# Editing a minibinder against a DUF1415 domain-containing protein

The target is a DUF1415 domain-containing protein from unclassified Gammaproteobacteria.

Target sequence: MSDAEEQLRRWVERLVIGERLCPFASAPWATGRVRIAVCEAADDDGIYRAFLEEVERLLATDPAELETTLLAVPDALGDFADYLDMLAVLEQALAEAGLEGVLQIASFHPDYRFADEAADDHSHWTNRAPVPVFHLLREDSIGRAVASLEDPDAIPRRNRERMRELGIARLRALRDGREPG

Starting binder: MATLSELRERARRGEEVSREEVRAAAEARIERLVDFQRRGLLSEERVEQKRAYYEDYLEEYYLRGFAR

A model of the two together, with the target as the first chain:
Amino acid sequence: MSDAEEQLRRWVERLVIGERLCPFASAPWATGRVRIAVCEAADDDGIYRAFLEEVERLLATDPAELETTLLAVPDALGDFADYLDMLAVLEQALAEAGLEGVLQIASFHPDYRFADEAADDHSHWTNRAPVPVFHLLREDSIGRAVASLEDPDAIPRRNRERMRELGIARLRALRDGREPG
Amino acid sequence: MATLSELRERARRGEEVSREEVRAAAEARIERLVDFQRRGLLSEERVEQKRAYYEDYLEEYYLRGFAR
């Protein structure tokens, strides 16, 4: 298991699942249906090719075997704006392949920032993974998850409050893989 | 070379950041966007929107004393 994969698994287990940021993640995670793919390419072309391979894999594989994919890019895109520019390229690729409405990409980055929030807002930490990640999601999976919720807006609101309760020092330790004392 | 984010962090720590470093980092980012456009990976419209954002970002930083 690569260092990047180990860091990402720990972050998912301890924060995403452990603090219940995504209540629908536990079952796919526990049953081995979440794939972590590590792209060691440092250049845009290599990242683009790795992304397309993961798109093809996800489409060709039954959700009962592979629900969703986290494409980690540990050796590139350390600058968040560079990451967002690549994200736009990958979203364009999905659109051109006719996959809007079939797949979507969720964003995770060590310096993640929601556009409409203050720079120091704690909510950014829900998406601050230890390495850049392009999370490929099936629209059908999202649709089922949302349909099961009484109040979908409660999740982001609850998560923001939980990030505030944990505090910056704890959040940084969780992102960076450092154990408390 | 240093990215705009790296230069901002250096400036926040009180390290010197020159106007030439900021311009070079912005130019490199814009060149990458133009390459995406030339290869058909981003539309001209999308590239122009991102270019305008980066030009505003540089001007704000320079006006606020981010670079000399």

All structures and binding outcomes here are computer predictions, not measurements.

## Trial 1: p.Tyr54Glu

Predicted binding is essentially unchanged by p.Tyr54Glu, so the starting design remains the incumbent. In binder helix 3, Tyr54 hydrogen-bonds to target Asp85, whereas glutamate finds no lasting partner. Binder Arg29 trades its salt bridges with target Asp79 and Asp82 for one with Asp85, which may offset the loss.

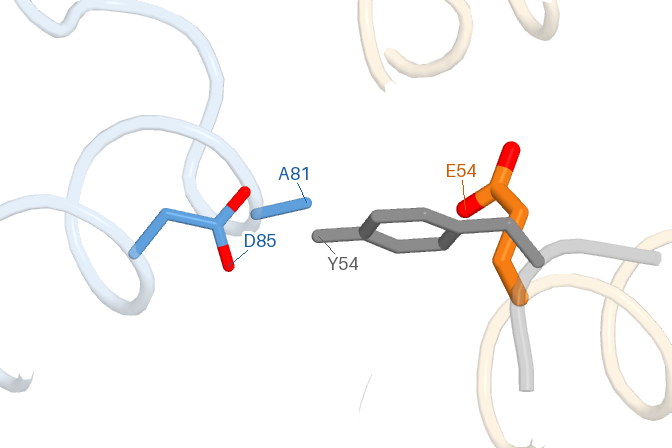
The p.Tyr54Glu edit, with the old side chain gray, the new one orange, and target Ala81 and Asp85 blue. Only one of the repeated predictions is pictured each time, with dashes for its possible hydrogen bonds; some don't hold up in repeat predictions, and the text doesn't count them.

## Trial 2: p.Arg46Lys

The helix 3 edit p.Arg46Lys is predicted to boost binding greatly and is carried forward. Arg46 only grazes target Ala88 and Glu91, and lysine makes no persistent contact. Elsewhere, the backbones of binder Gly40 and Ser43 gain hydrogen bonds to target Gln92, and binder Tyr54 settles against target Asp85. The benefit seems indirect, perhaps because the smaller side chain lets the neighboring loop sit closer.

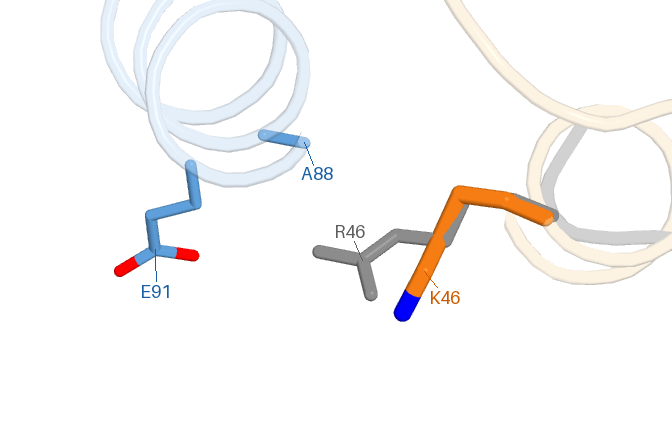
The p.Arg46Lys edit beside target Ala88 and Glu91.

## Trial 3: p.Arg32Lys, p.Leu41Glu, p.Tyr54Leu

With these three edits, predicted binding is much weaker, and no reliable complex emerges. In the incumbent, Arg32 of helix 2 bridges target Asp44 and Asp82, loop residue Leu41 rests on target Tyr48 and Val89, and Tyr54 hydrogen-bonds to target Ala81 and Asp85. Lysine offers fewer hydrogen bonds than arginine, glutamate brings charge to a hydrophobic patch, and leucine lacks tyrosine's hydroxyl. Any of these could be responsible.

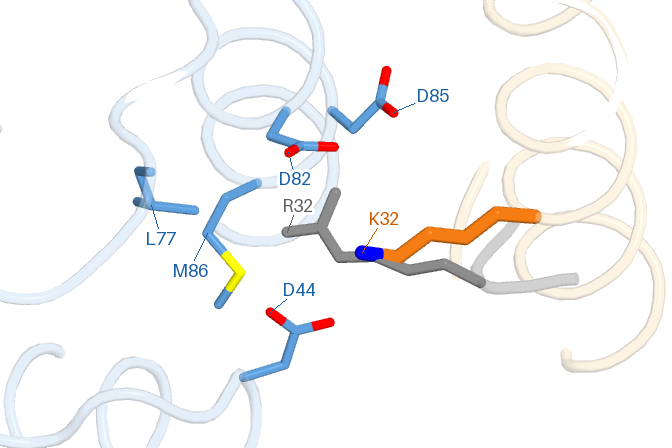
The p.Arg32Lys edit with target Asp44, Asp82 and Asp85.

## Trial 4: p.Arg8Glu, p.Tyr54His

This pair is computed to be favorable, and both edits join the incumbent. His54 keeps tyrosine's hydrogen bond and packing with target Asp85, though not its bond to the Ala81 backbone. Binder Thr3 and Gly40 also lose hydrogen bonds, so the contacts do not explain the gain.

Neither Arg8 nor Glu8, in binder helix 1, holds a steady contact here. Arg8 lies near target Arg113 in the starting model, so charge reversal might ease repulsion, but the two edits cannot be separated.

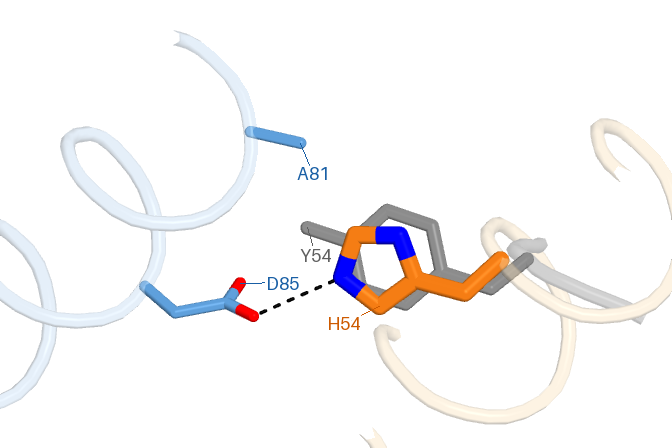
The p.Tyr54His edit next to target Ala81 and Asp85.

## Trial 5: p.Arg29Lys, p.Lys50Arg

Together these swaps are predicted to be harmless but no improvement, and the incumbent stays. In helix 2, Lys29 preserves the salt bridges to target Asp79 and Asp82. In helix 3, Arg50 keeps the bridge to target Asp85 and shifts its packing to Leu84 and Ala88. Binder Tyr53 and Thr3 gain contacts, while binder Leu41 leaves target Val89. The gains and losses may cancel.

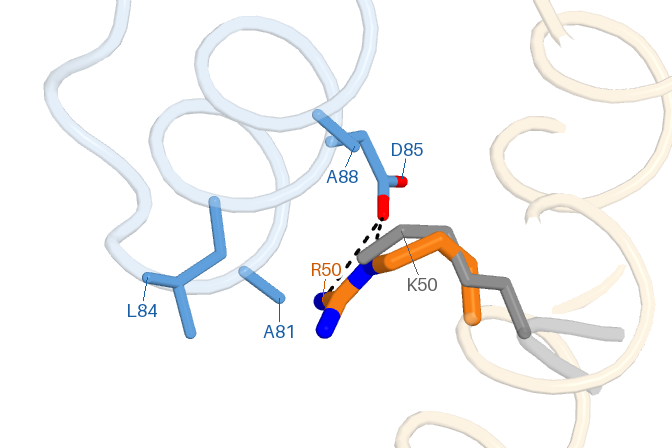
The p.Lys50Arg edit with target Leu84, Asp85 and Ala88.

## Trial 6: p.Leu4Arg, p.Phe36Ser, p.Leu42Gln

This set is expected to hurt badly, leaving the binder without a dependable placement. Binder Leu4 only brushes target Asp79, but Phe36 of helix 2 lies against target Asp44 and Val89, and loop residue Leu42 covers target Ala88 and Val89. Making both polar probably strips the hydrophobic cover from Val89, although no edit is tested alone.

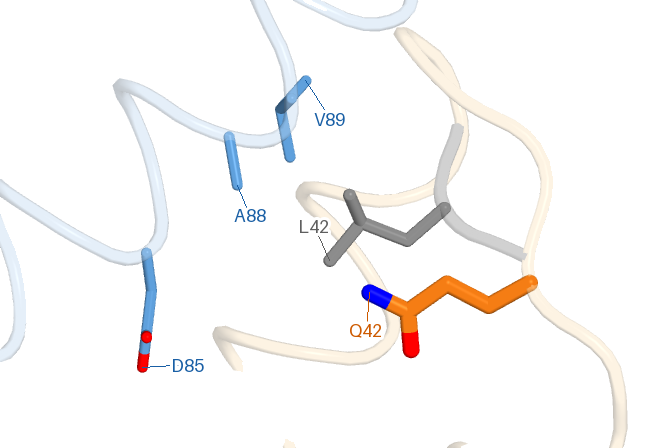
The p.Leu42Gln edit, overlaid on the incumbent's pose, with target Asp85, Ala88 and Val89.

## Trial 7: p.Leu4Asn, p.Arg32Tyr, p.Leu41Ile

Predicted binding is far weaker with this trio, and the bound arrangement is uncertain. Tyrosine cannot reproduce Arg32's salt bridges to target Asp44 and Asp82, while beta-branched isoleucine may fit target Tyr48 and Val89 less well than leucine. The lost charge is a plausible cause, but the other edits may contribute.

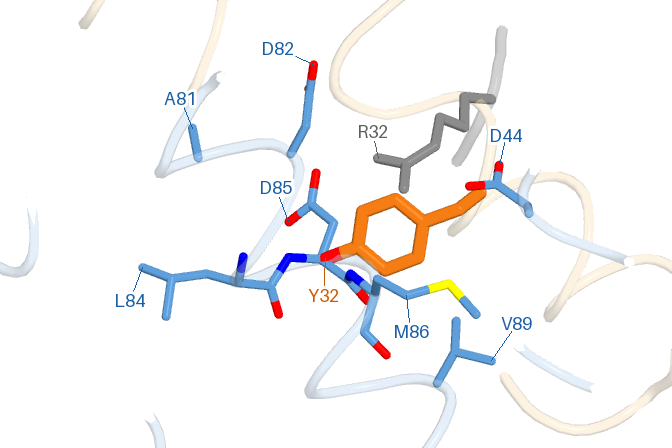
The p.Arg32Tyr edit, superimposed on the incumbent's pose, near target Asp44, Asp82 and Asp85.

## Trial 8: p.Arg29Gln

On its own, p.Arg29Gln is predicted to diminish binding sharply. Arginine's salt bridges to target Asp79 and Asp82 give way to a neutral hydrogen bond with Asp82. Since lysine keeps those bridges and is tolerated in trial 5, positive charge appears to be what this position supplies.

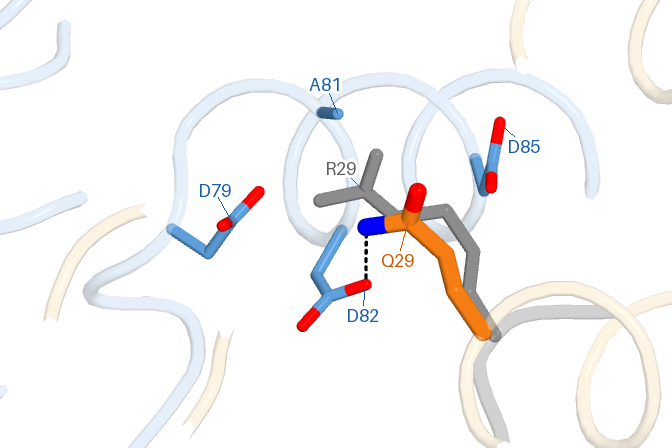
The p.Arg29Gln edit among target Asp79, Asp82 and Asp85.

## Trial 9: p.Arg32Val, p.His54Ser

These two edits are computed to be highly unfavorable, with no trustworthy binding geometry. Valine has neither the reach nor the charge that Arg32 brings to target Asp44 and Asp82. Serine may be too short to replace His54 at target Asp85. Trial 1 tolerates losing that contact in an earlier design, which points tentatively to position 32.

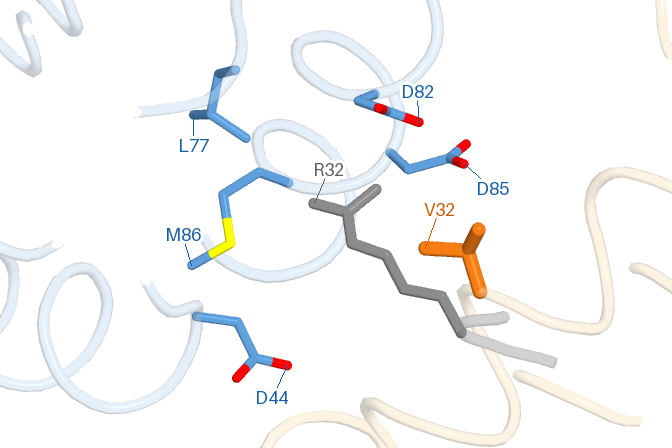
The p.Arg32Val edit with target Asp44, Asp82 and Met86.

## Trial 10: p.Lys50Arg, p.Tyr61Phe, p.Leu63Arg

Predicted binding is stronger with these three helix 3 edits, and all enter the incumbent. Arg50 retains lysine's salt bridge to target Asp85 and lies across Leu84 and Ala88, while binder Tyr53 gains packing against target Ala81 and Leu84. Binder Arg32 adds a bridge to target Asp85 as binder Arg29 loses its bridge to Asp82.

Binder positions 61 and 63 have no stable target contact before or after. Arg50 is the most visible contributor, but it brings no net gain alongside Lys29 in trial 5, so the credit stays with the set.

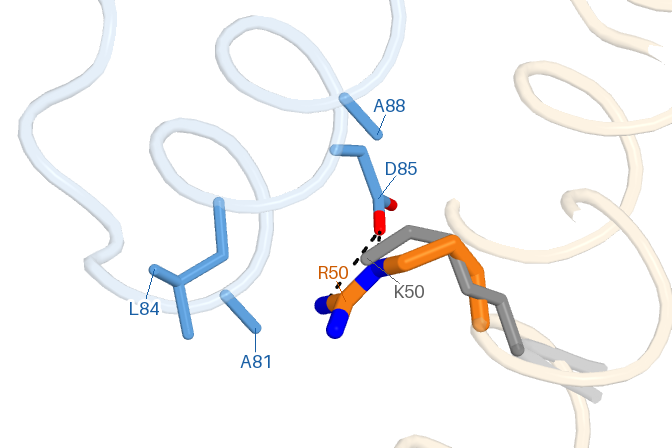
The p.Lys50Arg edit beside target Ala81, Leu84, Asp85 and Ala88.

## Trial 11: p.Gly40Ser, p.Arg50Tyr

This combination is predicted to be very harmful, and the binder cannot be placed with confidence. Tyrosine removes the charge that pairs Arg50 with target Asp85. Binder Gly40 scarcely reaches target Glu96, but glycine may permit a loop conformation that serine strains. Either change could account for the result.

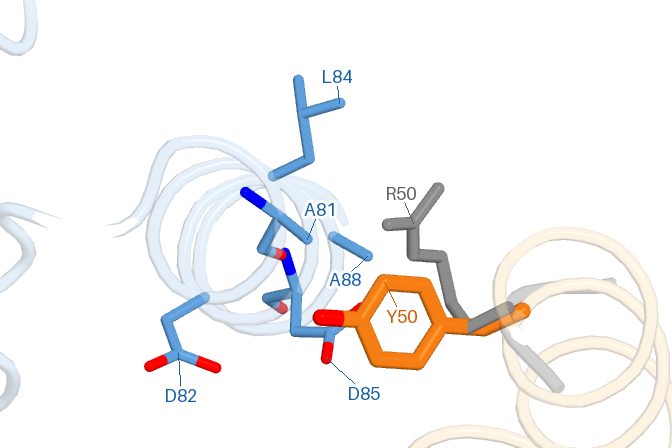
The p.Arg50Tyr edit, laid over the incumbent's pose, with target Leu84, Asp85 and Ala88.

## Trial 12: p.Leu4Met, p.Phe36Pro, p.Gly40Ser

These edits are expected to hurt severely, and they yield no convincing complex. Proline removes the Phe36 ring from target Asp44, Met86 and Val89 and may distort binder helix 2. Binder Leu4 and Gly40 make only marginal contacts, although Ser40 also features in trial 11 and could add to the damage.

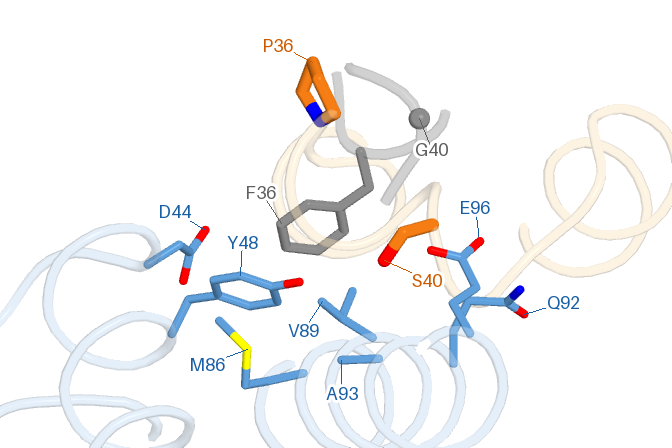
The p.Phe36Pro and p.Gly40Ser edits, overlaid on the incumbent's pose, with target Asp44, Met86, Val89 and Glu96.

## Trial 13: p.Ser5Asn, p.Arg29Thr, p.Ser43Thr

The three edits together are predicted to diminish binding. In helix 1, Asn5 keeps the backbone hydrogen bond and packing with target Asp79 but loses serine's side-chain bond. Thr29 gives up the salt bridge to that same aspartate. Binder position 43 skims target Gln92 either way, so a looser hold on Asp79 is the likeliest explanation.

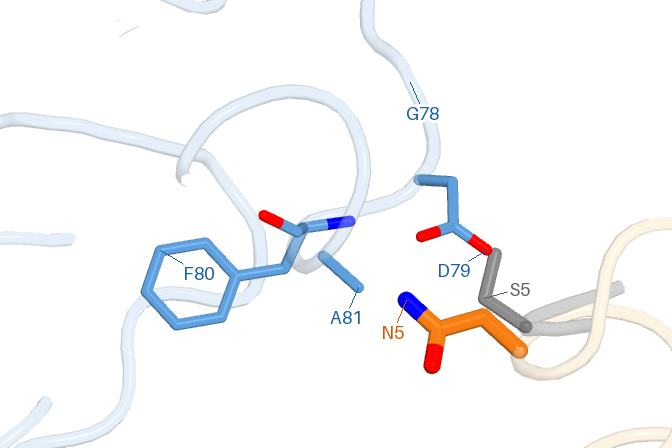
The p.Ser5Asn edit near target Gly78, Asp79 and Phe80.

## Trial 14: p.Arg29Ala, p.Arg32Gln, p.Leu42Ile

Predicted binding becomes much weaker with this set, and no well-defined pose remains. Neutralizing both arginines removes the charges that pair Arg29 with target Asp79 and Arg32 with target Asp44, Asp82 and Asp85. That probably outweighs reshaping binder Leu42 against target Ala88 and Val89, though the effects are not isolated.

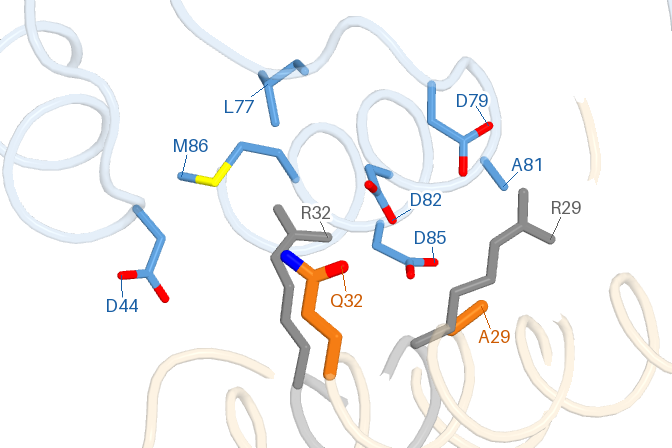
The p.Arg32Gln and p.Arg29Ala edits with target Asp44, Asp79, Asp82 and Asp85.

## Trial 15: p.Leu4Glu, p.Leu33Ile

This pair is computed to be unfavorable. Glu4 gains a backbone hydrogen bond to target Asp79 but puts a negative charge beside it, and binder Ser5 loses its packing there. In helix 2, Ile33 meets target Asp85 more closely than leucine does. Binder Arg29 regains target Asp82, while binder His54 slips off target Ala81. Charge repulsion may outweigh the new contacts, but Ile33 could share the blame.

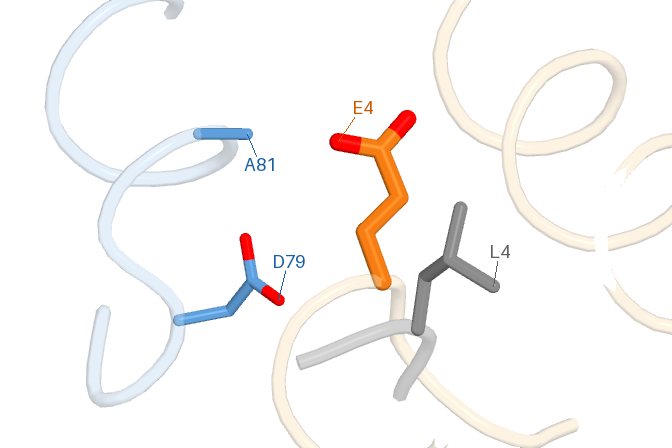
The p.Leu4Glu edit beside target Asp79 and Ala81.

## Trial 16: p.Phe36Ala

The single edit p.Phe36Ala is predicted to be harmful, and the incumbent stands. Phenylalanine spans target Asp44, Met86 and Val89, whereas alanine hardly reaches Val89. New packing by binder Lys46 and Arg50 apparently fails to compensate, which suggests that this site rewards a large hydrophobic side chain.

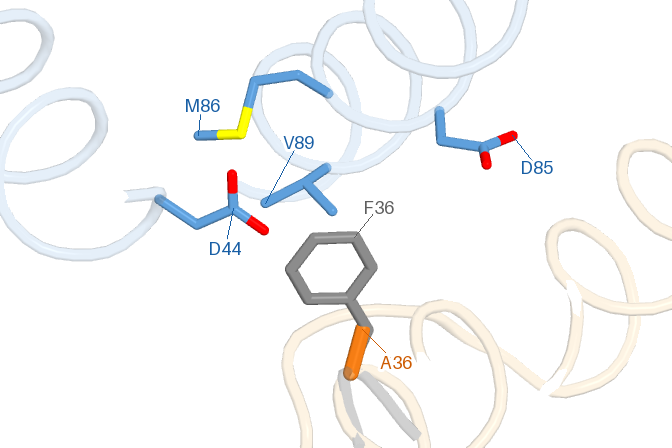
The p.Phe36Ala edit with target Asp44, Met86 and Val89.

## The final design

The best design comes from trial 10, with predicted binding far stronger than at the start and a confidently modelled interface. It carries p.Arg8Glu, p.Arg46Lys, p.Lys50Arg, p.Tyr54His, p.Tyr61Phe and p.Leu63Arg.

Final binder: MATLSELEERARRGEEVSREEVRAAAEARIERLVDFQRRGLLSEEKVEQRRAYHEDYLEEFYRRGFAR

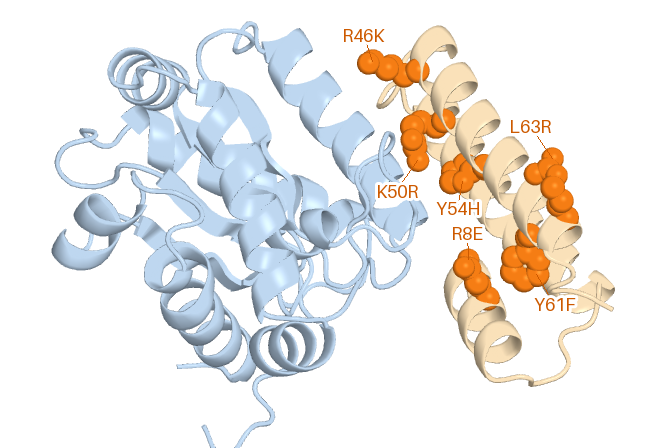
The final complex, with the target pale blue, the binder pale orange, and side chains that differ from the start as orange spheres.

## What this target wants from a binder

The predictions favor long, positively charged side chains facing the target's aspartates. Binder Arg32 engages Asp44, Asp82 and Asp85, binder Arg29 meets Asp79, and binder Arg50 meets Asp85. The case for charge is cleanest at position 29. Every variant replacing Arg32 fares far worse, even with lysine, but always alongside other edits. Binder Arg39, paired with target Asp45, is untested.

They also favor hydrophobic cover around target Val89, supplied by a bulky Phe36 and by Leu41 and Leu42 of the binder. Binder Tyr53 extends the packing to target Ala81 and Leu84. Binder Ser5 and His54 add hydrogen bonds to target Asp79 and Asp85, respectively. At the rim, lysine is preferred to arginine at binder position 46, despite making no steady contact.

The predictions argue against neutralizing the interface arginines, shrinking the hydrophobic side chains or making them polar. More tentatively, they disfavor placing an acid beside target Asp79 or replacing the binder's loop residue Gly40.